# Shaping a minibinder against a Vibrio leucine-rich repeat protein

Our target is a leucine-rich repeat protein from Vibrio.

Target sequence: MTTHTLEVNDVKFDKETGTILSYEADYRDIEIPSHFDNVEVRIIGRNAFCHNWITNIILPNTLQRLEYGALSMNFITHIVVPESVEFIGEYALYMEDAEIKVDILNENADVDYCAIHSPEYLDELEEDEF

Starting binder: MREELEKIRERLKKVSYKIPEELADKIIFMMFYVLKKIEKKNMSDENIVKFLKKLIKVMNKYDLESLPEPVKEVIEMIKDVVRKN

The two are predicted to dock like this:
Amino acid sequence: MTTHTLEVNDVKFDKETGTILSYEADYRDIEIPSHFDNVEVRIIGRNAFCHNWITNIILPNTLQRLEYGALSMNFITHIVVPESVEFIGEYALYMEDAEIKVDILNENADVDYCAIHSPEYLDELEEDEF
Amino acid sequence: MREELEKIRERLKKVSYKIPEELADKIIFMMFYVLKKIEKKNMSDENIVKFLKKLIKVMNKYDLESLPEPVKEVIEMIKDVVRKN
Repeated sequence: MTTHTLEVNDVKFDKETGTILSYEADYRDIEIPSHFDNVEVRIIGRNAFCHNWITNIILPNTLQRLEYGALSMNFITHIVVPESVEFIGEYALYMEDAEIKVDILNENADVDYCAIHSPEYLDELEEDEF
Repeated sequence: MREELEKIRERLKKVSYKIPEELADKIIFMMFYVLKKIEKKNMSDENIVKFLKKLIKVMNKYDLESLPEPVKEVIEMIKDVVRKN
């Protein structure tokens, strides 16, 4: 299987801010291009890729921000966050059943200390008797 | 039941990108979490209902009335699944 480069119809995209609002496809090994329709992809929005079955994702060098939960609840085991990224929000890289290796290329990025950790408010929901 | 849960997931995706609000973020994240676990563990119908009841109990600890109406609608869809089973 080859990595699928996303097309604009694979997402809901806000051209005014360069924000991916929601992932609308079901490919699991994906690359986000630097542009949709000549507009730079700058932001992966709140929960945009949350709760999918993604195993690999390549982020574009135009990307500036990963918002709250942006890539959460997937099966990503290794991700390179490009030097262009200045902000990684709460739970943006949280994987509920896997550890994720994160290579952050921008040493000065504002990385929330909870970016990869489980939200505490999920603790009551994490019992294993189910 | 599984068809109803898939409708809830699809509705939740549509709500999630439209509502930038801190309490809503938590509640939406909880719902995504439970739906993901149900699917991943291939839970029995009985265990699905138990898990959804637990989700409702946990969510009720928060001021749900302050949530945007689209979020409250998804919560009601979850409650309907529990009531029907």

All the structures and binding effects here are computed, and would need experiments to confirm them.

## The first loop and the surrounding helices

We begin with three binder mutations: P20D, E39H and F51M. P20, in the first loop, grazes target R46; E39, on helix 2, rests on target W53; and F51, on helix 3, lies against target L125 and F130. Against the starting design, this mutant wins on predicted affinity.

D20 forms a salt bridge with target R46, and H39 reaches target F75 as well as W53, while M51 only brushes target L125. The new charge pair is a plausible help, but we cannot separate the three mutations. All carry forward in the current lead.

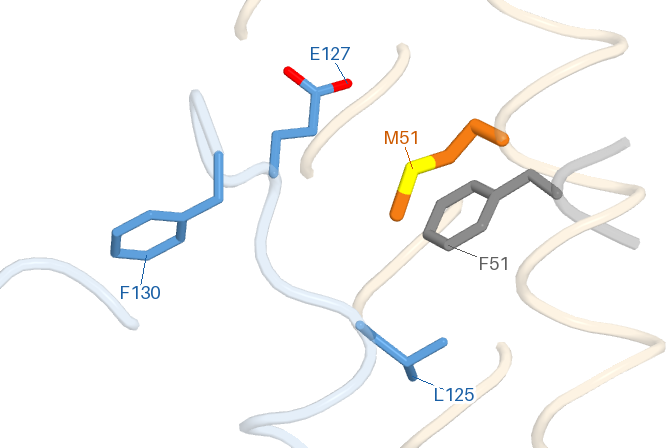
Binder F51M beside target L125, E127 and F130, with the old side chain gray, the new one orange and target residues blue. Each close-up shows one of several predicted models, with close polar atoms joined by dashes; the discussion ignores those that don't recur across predictions.

Next is S16E, on helix 1, where the serine nestles against target N47 and hydrogen-bonds to it through its backbone. The predicted verdict is strongly detrimental. Glutamate trades N47 for a salt bridge with target K12, and binder Y17 loses target L21 and S22. The longer side chain probably unsettles a close fit.

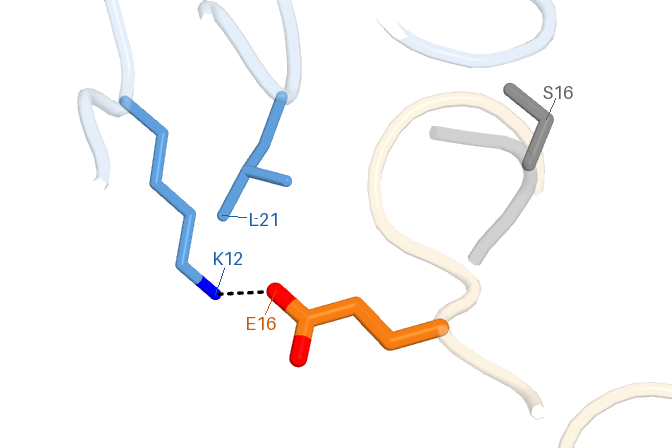
Binder S16E with target K12 and L21, the old binder overlaid on the new pose.

Now consider I19Q. This loop isoleucine hydrogen-bonds to target R46 through its backbone. Given I19Q, we would expect greatly diminished binding. Glutamine keeps that bond and adds packing against R46, but binder S16 and F32 lose their backbone bonds to target N47 and H51. Perhaps isoleucine helps hold the binder's loop in shape.

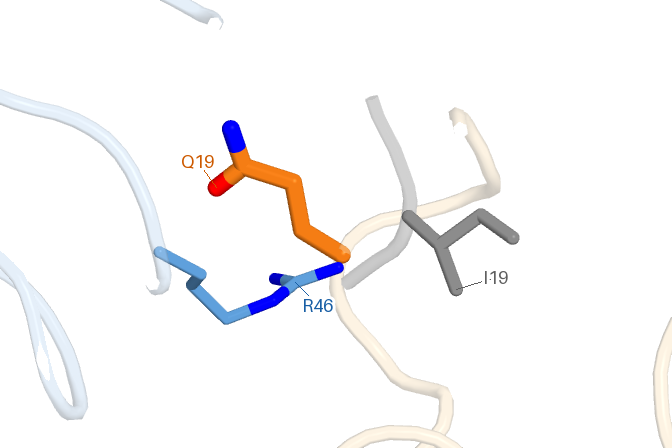
Binder I19Q with target R46, the old binder overlaid on the new pose.

We then combine S16G, K41Y and M51F. S16 sits against target N47, K41 has no lasting target partner, and M51 skims target L125. Against the current lead, the mutant loses on predicted affinity. F51 regains target F130, Y41 finds no stable contact, and G16 keeps the backbone bond without the packing. Glycine may loosen the helix, though its effect is not isolated.

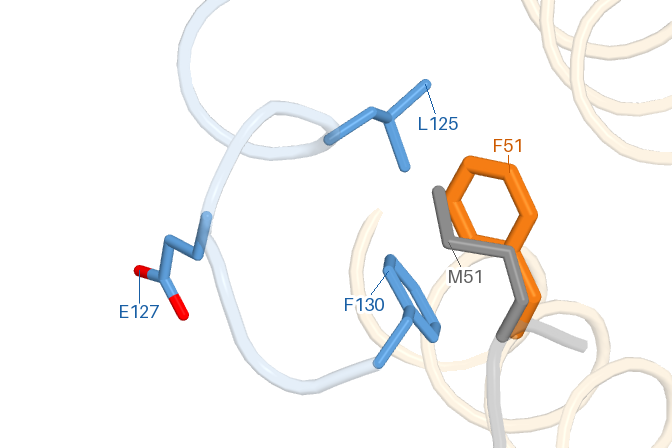
Binder M51F near target L125, E127 and F130.

What about S16R, I19V and F32M? S16 and I19 bond to target N47 and R46, while F32 covers target C50, H51 and M73. The computed verdict is severely detrimental. No reliable bound arrangement emerges, so contacts cannot tell us which mutation is responsible.

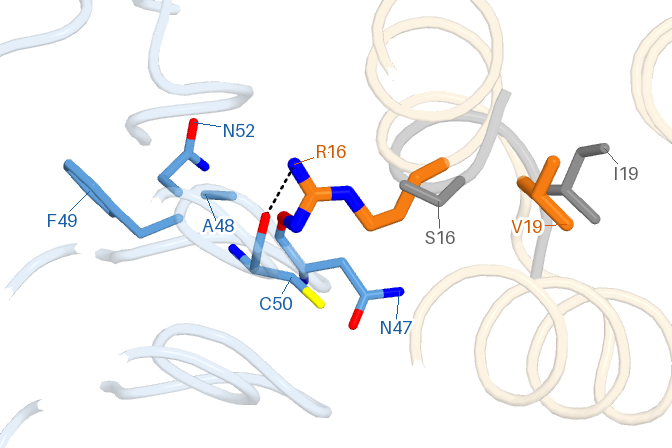
Binder S16R and I19V with target N47, A48, F49, C50 and N52.

R9T changes a helix 1 arginine that lies along target H51 and W53 and hydrogen-bonds to the H51 backbone. With this mutation, expected binding is much weaker. Threonine hardly reaches H51, and binder K36 also loses target W53. Arginine's length probably lets it cover both rings while donating a hydrogen bond.

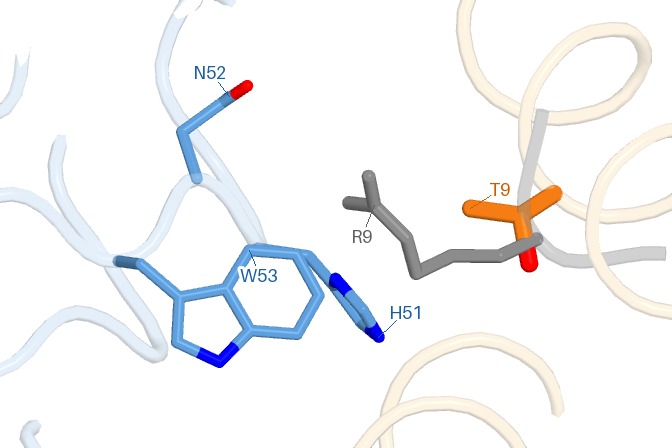
Binder R9T beside target H51, N52 and W53.

## Helix 2 and its neighbours

F29L takes us to helix 2, where the phenylalanine meets target Y68, M73, Y91, P119 and Y121. Against the current lead, this mutant wins on predicted affinity by a wide margin.

Leucine gives up target Y68, gains L122 and keeps the rest. On helix 1, binder K13 gains target H51, and binder Y17 exchanges target L21 for N47 and A48. A smaller hydrophobic side chain may fit this largely nonpolar patch better and let the whole binder settle. F29L joins the current lead.

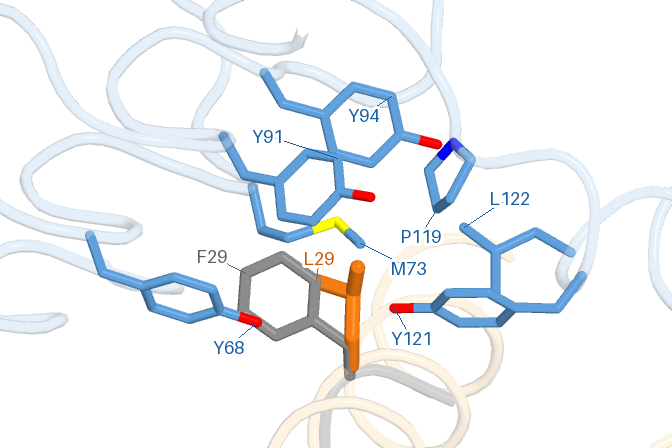
Binder F29L among target Y68, M73, Y91, Y94, P119, Y121 and L122.

Now take D20A, K36Q and K41R. In the current lead, these positions form salt bridges with target R46, E96 and D128, respectively, and K36 also bonds to the target backbone at N74 and M95. The prediction comes back heavily detrimental. Those bridges and both bonds disappear, although A20 and Q36 still touch the target. Lost charge pairing is a likely cause, but we cannot apportion it.

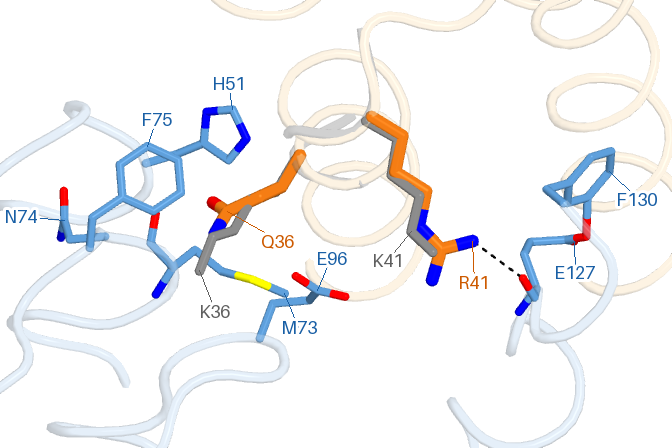
Binder K36Q and K41R with target H51, M73, N74, F75, E96, E127 and F130.

K13V, V34Y and K54I alter each helix. K13 engages target H51 and N52, V34 and K54 both touch target L125, and K54 bonds to the backbone of target E124. Given these mutations, modelled binding falls sharply. The binder cannot be placed with confidence, so crowding by the larger tyrosine is only a guess.

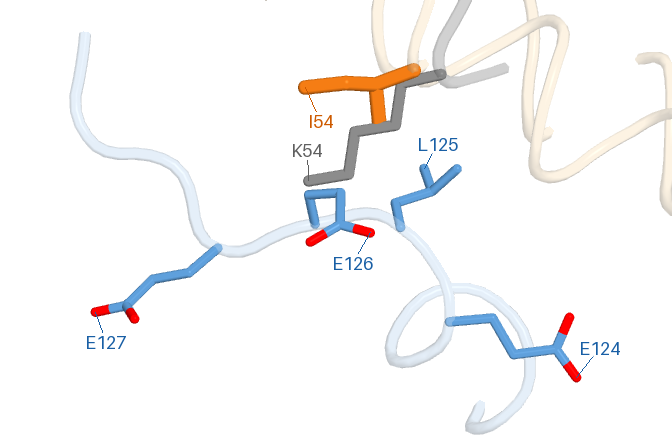
Binder K54I near target E124, L125, E126 and E127.

D25N removes the charge from an aspartate that pairs with target R46 and leans on target Y68. The mutant roughly ties with the current lead on predicted affinity. Asparagine hydrogen-bonds to R46 and still touches Y68, suggesting that a neutral polar partner suffices. We keep D25.

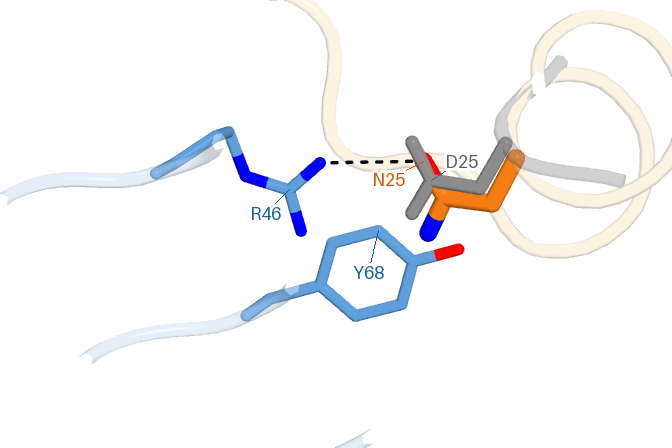
Binder D25N with target R46 and Y68.

Back in the loop, I19Y replaces the isoleucine whose backbone bonds to target R46. The computed verdict is strongly unfavorable. That bond survives, but binder S16 and Y17 stop packing against target N47. As with glutamine, the losses appear elsewhere, which suggests that isoleucine helps position its neighbours.

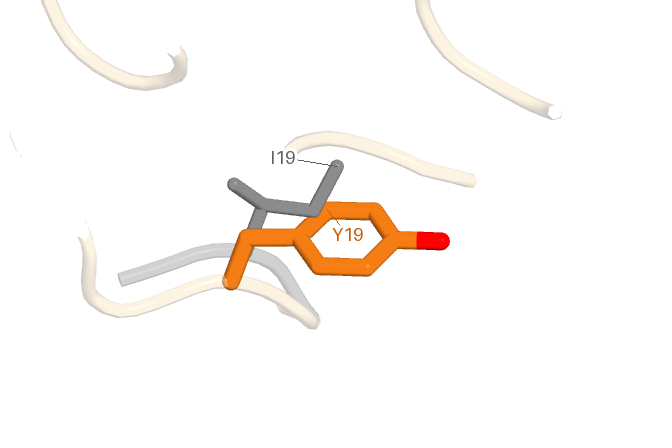
Binder I19Y, with no target residue near enough to be drawn.

Next come F32T, K40Y and M43N. F32 contacts target C50, H51 and M73; K40 lies on target F75 and pairs with E96 and D97; and M43 grazes target F130. Given this combination, we would expect far poorer binding. T32 loses C50 and its backbone bond to H51, Y40 swaps the salt bridges for a hydrogen bond to D97, and N43 has no consistent partner. Reduced packing and lost charge may both contribute.

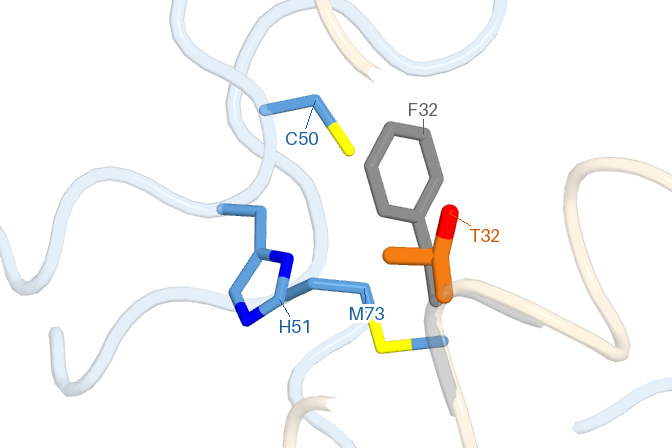
Binder F32T beside target C50, H51 and M73.

## Around target H51, Y121 and N47

Consider K13T, L35E and M43W. K13 touches target H51 and bonds to N52, L35 only skims target H51 and W53, and M43 brushes target F130. Against the current lead, the mutant loses badly on predicted affinity. We have no trustworthy complex to inspect. A charge at position 35 might disturb the binder's core, but that is speculation.

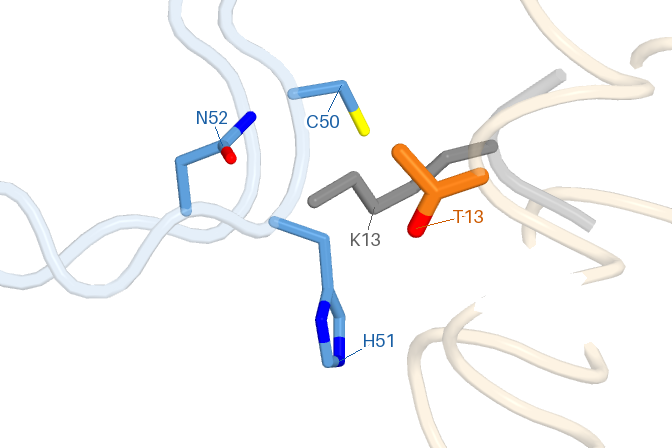
Binder K13T with target C50, H51 and N52.

K26M changes a helix 2 lysine resting on target Y121. The predicted verdict is essentially inconsequential. Methionine keeps that contact, though binder K36 loses its salt bridge to target E96. The tyrosine ring probably needs only a nonpolar stretch of side chain, which both residues offer. K26 stays.

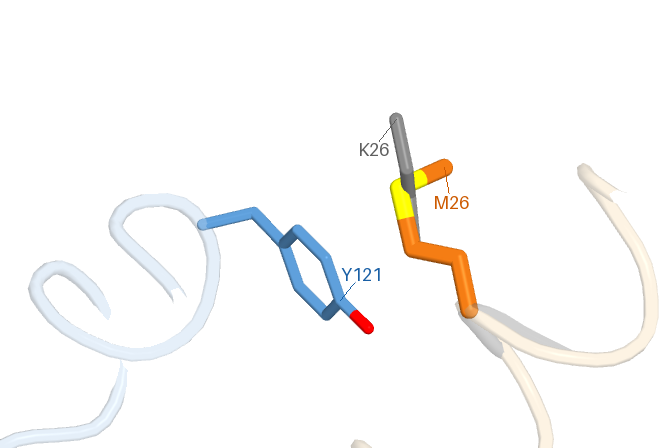
Binder K26M beside target Y121.

Y17R sits on helix 1, where the tyrosine touches target S22, N47 and A48. Given Y17R, we would expect improved binding. Arginine keeps S22 and N47, drops A48 and makes no new salt bridge, so the contacts do not explain the gain. Longer-range attraction to this acidic target is one possibility. Y17R enters the current lead.

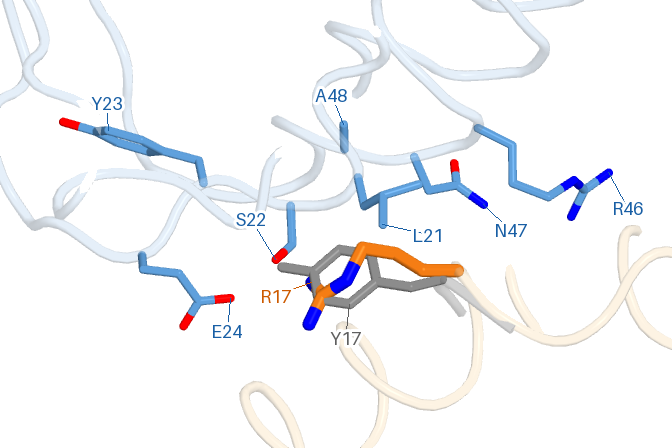
Binder Y17R among target L21, S22, Y23, E24, R46, N47 and A48.

Now we combine R9D, Y33K and K54Q. R9 spans target H51 and W53; Y33 covers target M73, E96, L122 and L125; and K54 touches target L125. Against the current lead, this mutant loses heavily on predicted affinity.

K33 gains salt bridges to target E96 and E126, and Q54 bonds to target D128. However, D9 retains only a hydrogen bond to H51, and binder positions 32 and 33 both lose target M73. The new polar contacts apparently cannot make up for the lost packing.

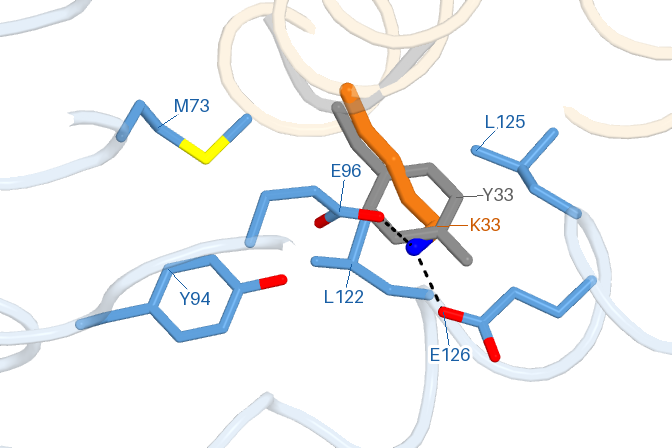
Binder Y33K with target M73, Y94, E96, L122, L125 and E126.

## The whole interface

The best design carries P20D, E39H, F51M, F29L and Y17R. It is predicted to bind far better than the start, with a confidently modelled interface.

Final binder: MREELEKIRERLKKVSRKIDEELADKIILMMFYVLKKIHKKNMSDENIVKMLKKLIKVMNKYDLESLPEPVKEVIEMIKDVVRKN

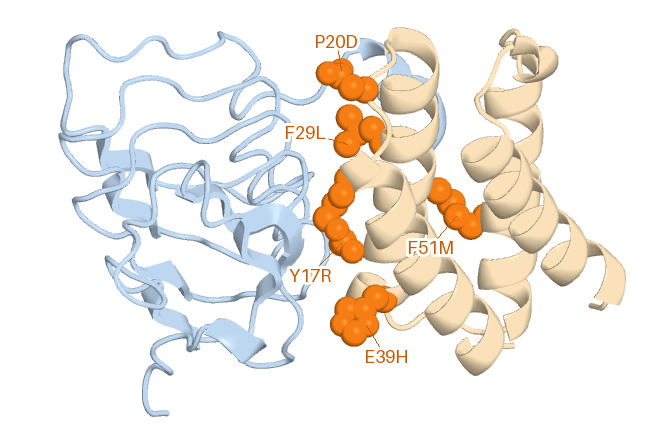
The final complex, with the target pale blue, the binder pale orange and side chains that differ from the start as orange spheres.

So what does this target want? On binder helix 2, the predictions favor leucine over phenylalanine at position 29, facing target M73, Y91, P119, Y121 and L122. They also favor keeping aromatic F32 and Y33, and positive K36 and K40 opposite target E96 and D97, though that evidence comes from combined mutations.

On helix 1 and the loop, they favor long R9 across target H51 and W53, small S16 against target N47, arginine at 17 and isoleucine at 19. Binder D20, facing target R46, is favored as part of a set with H39 and M51. Positions 25 and 26 tolerate neutral replacements of similar size.

The predictions argue against shortening binder residue 9, putting a long charged side chain at 16, or giving 19 a glutamine or tyrosine. They also warn us against gaining a salt bridge at the expense of the packing around it.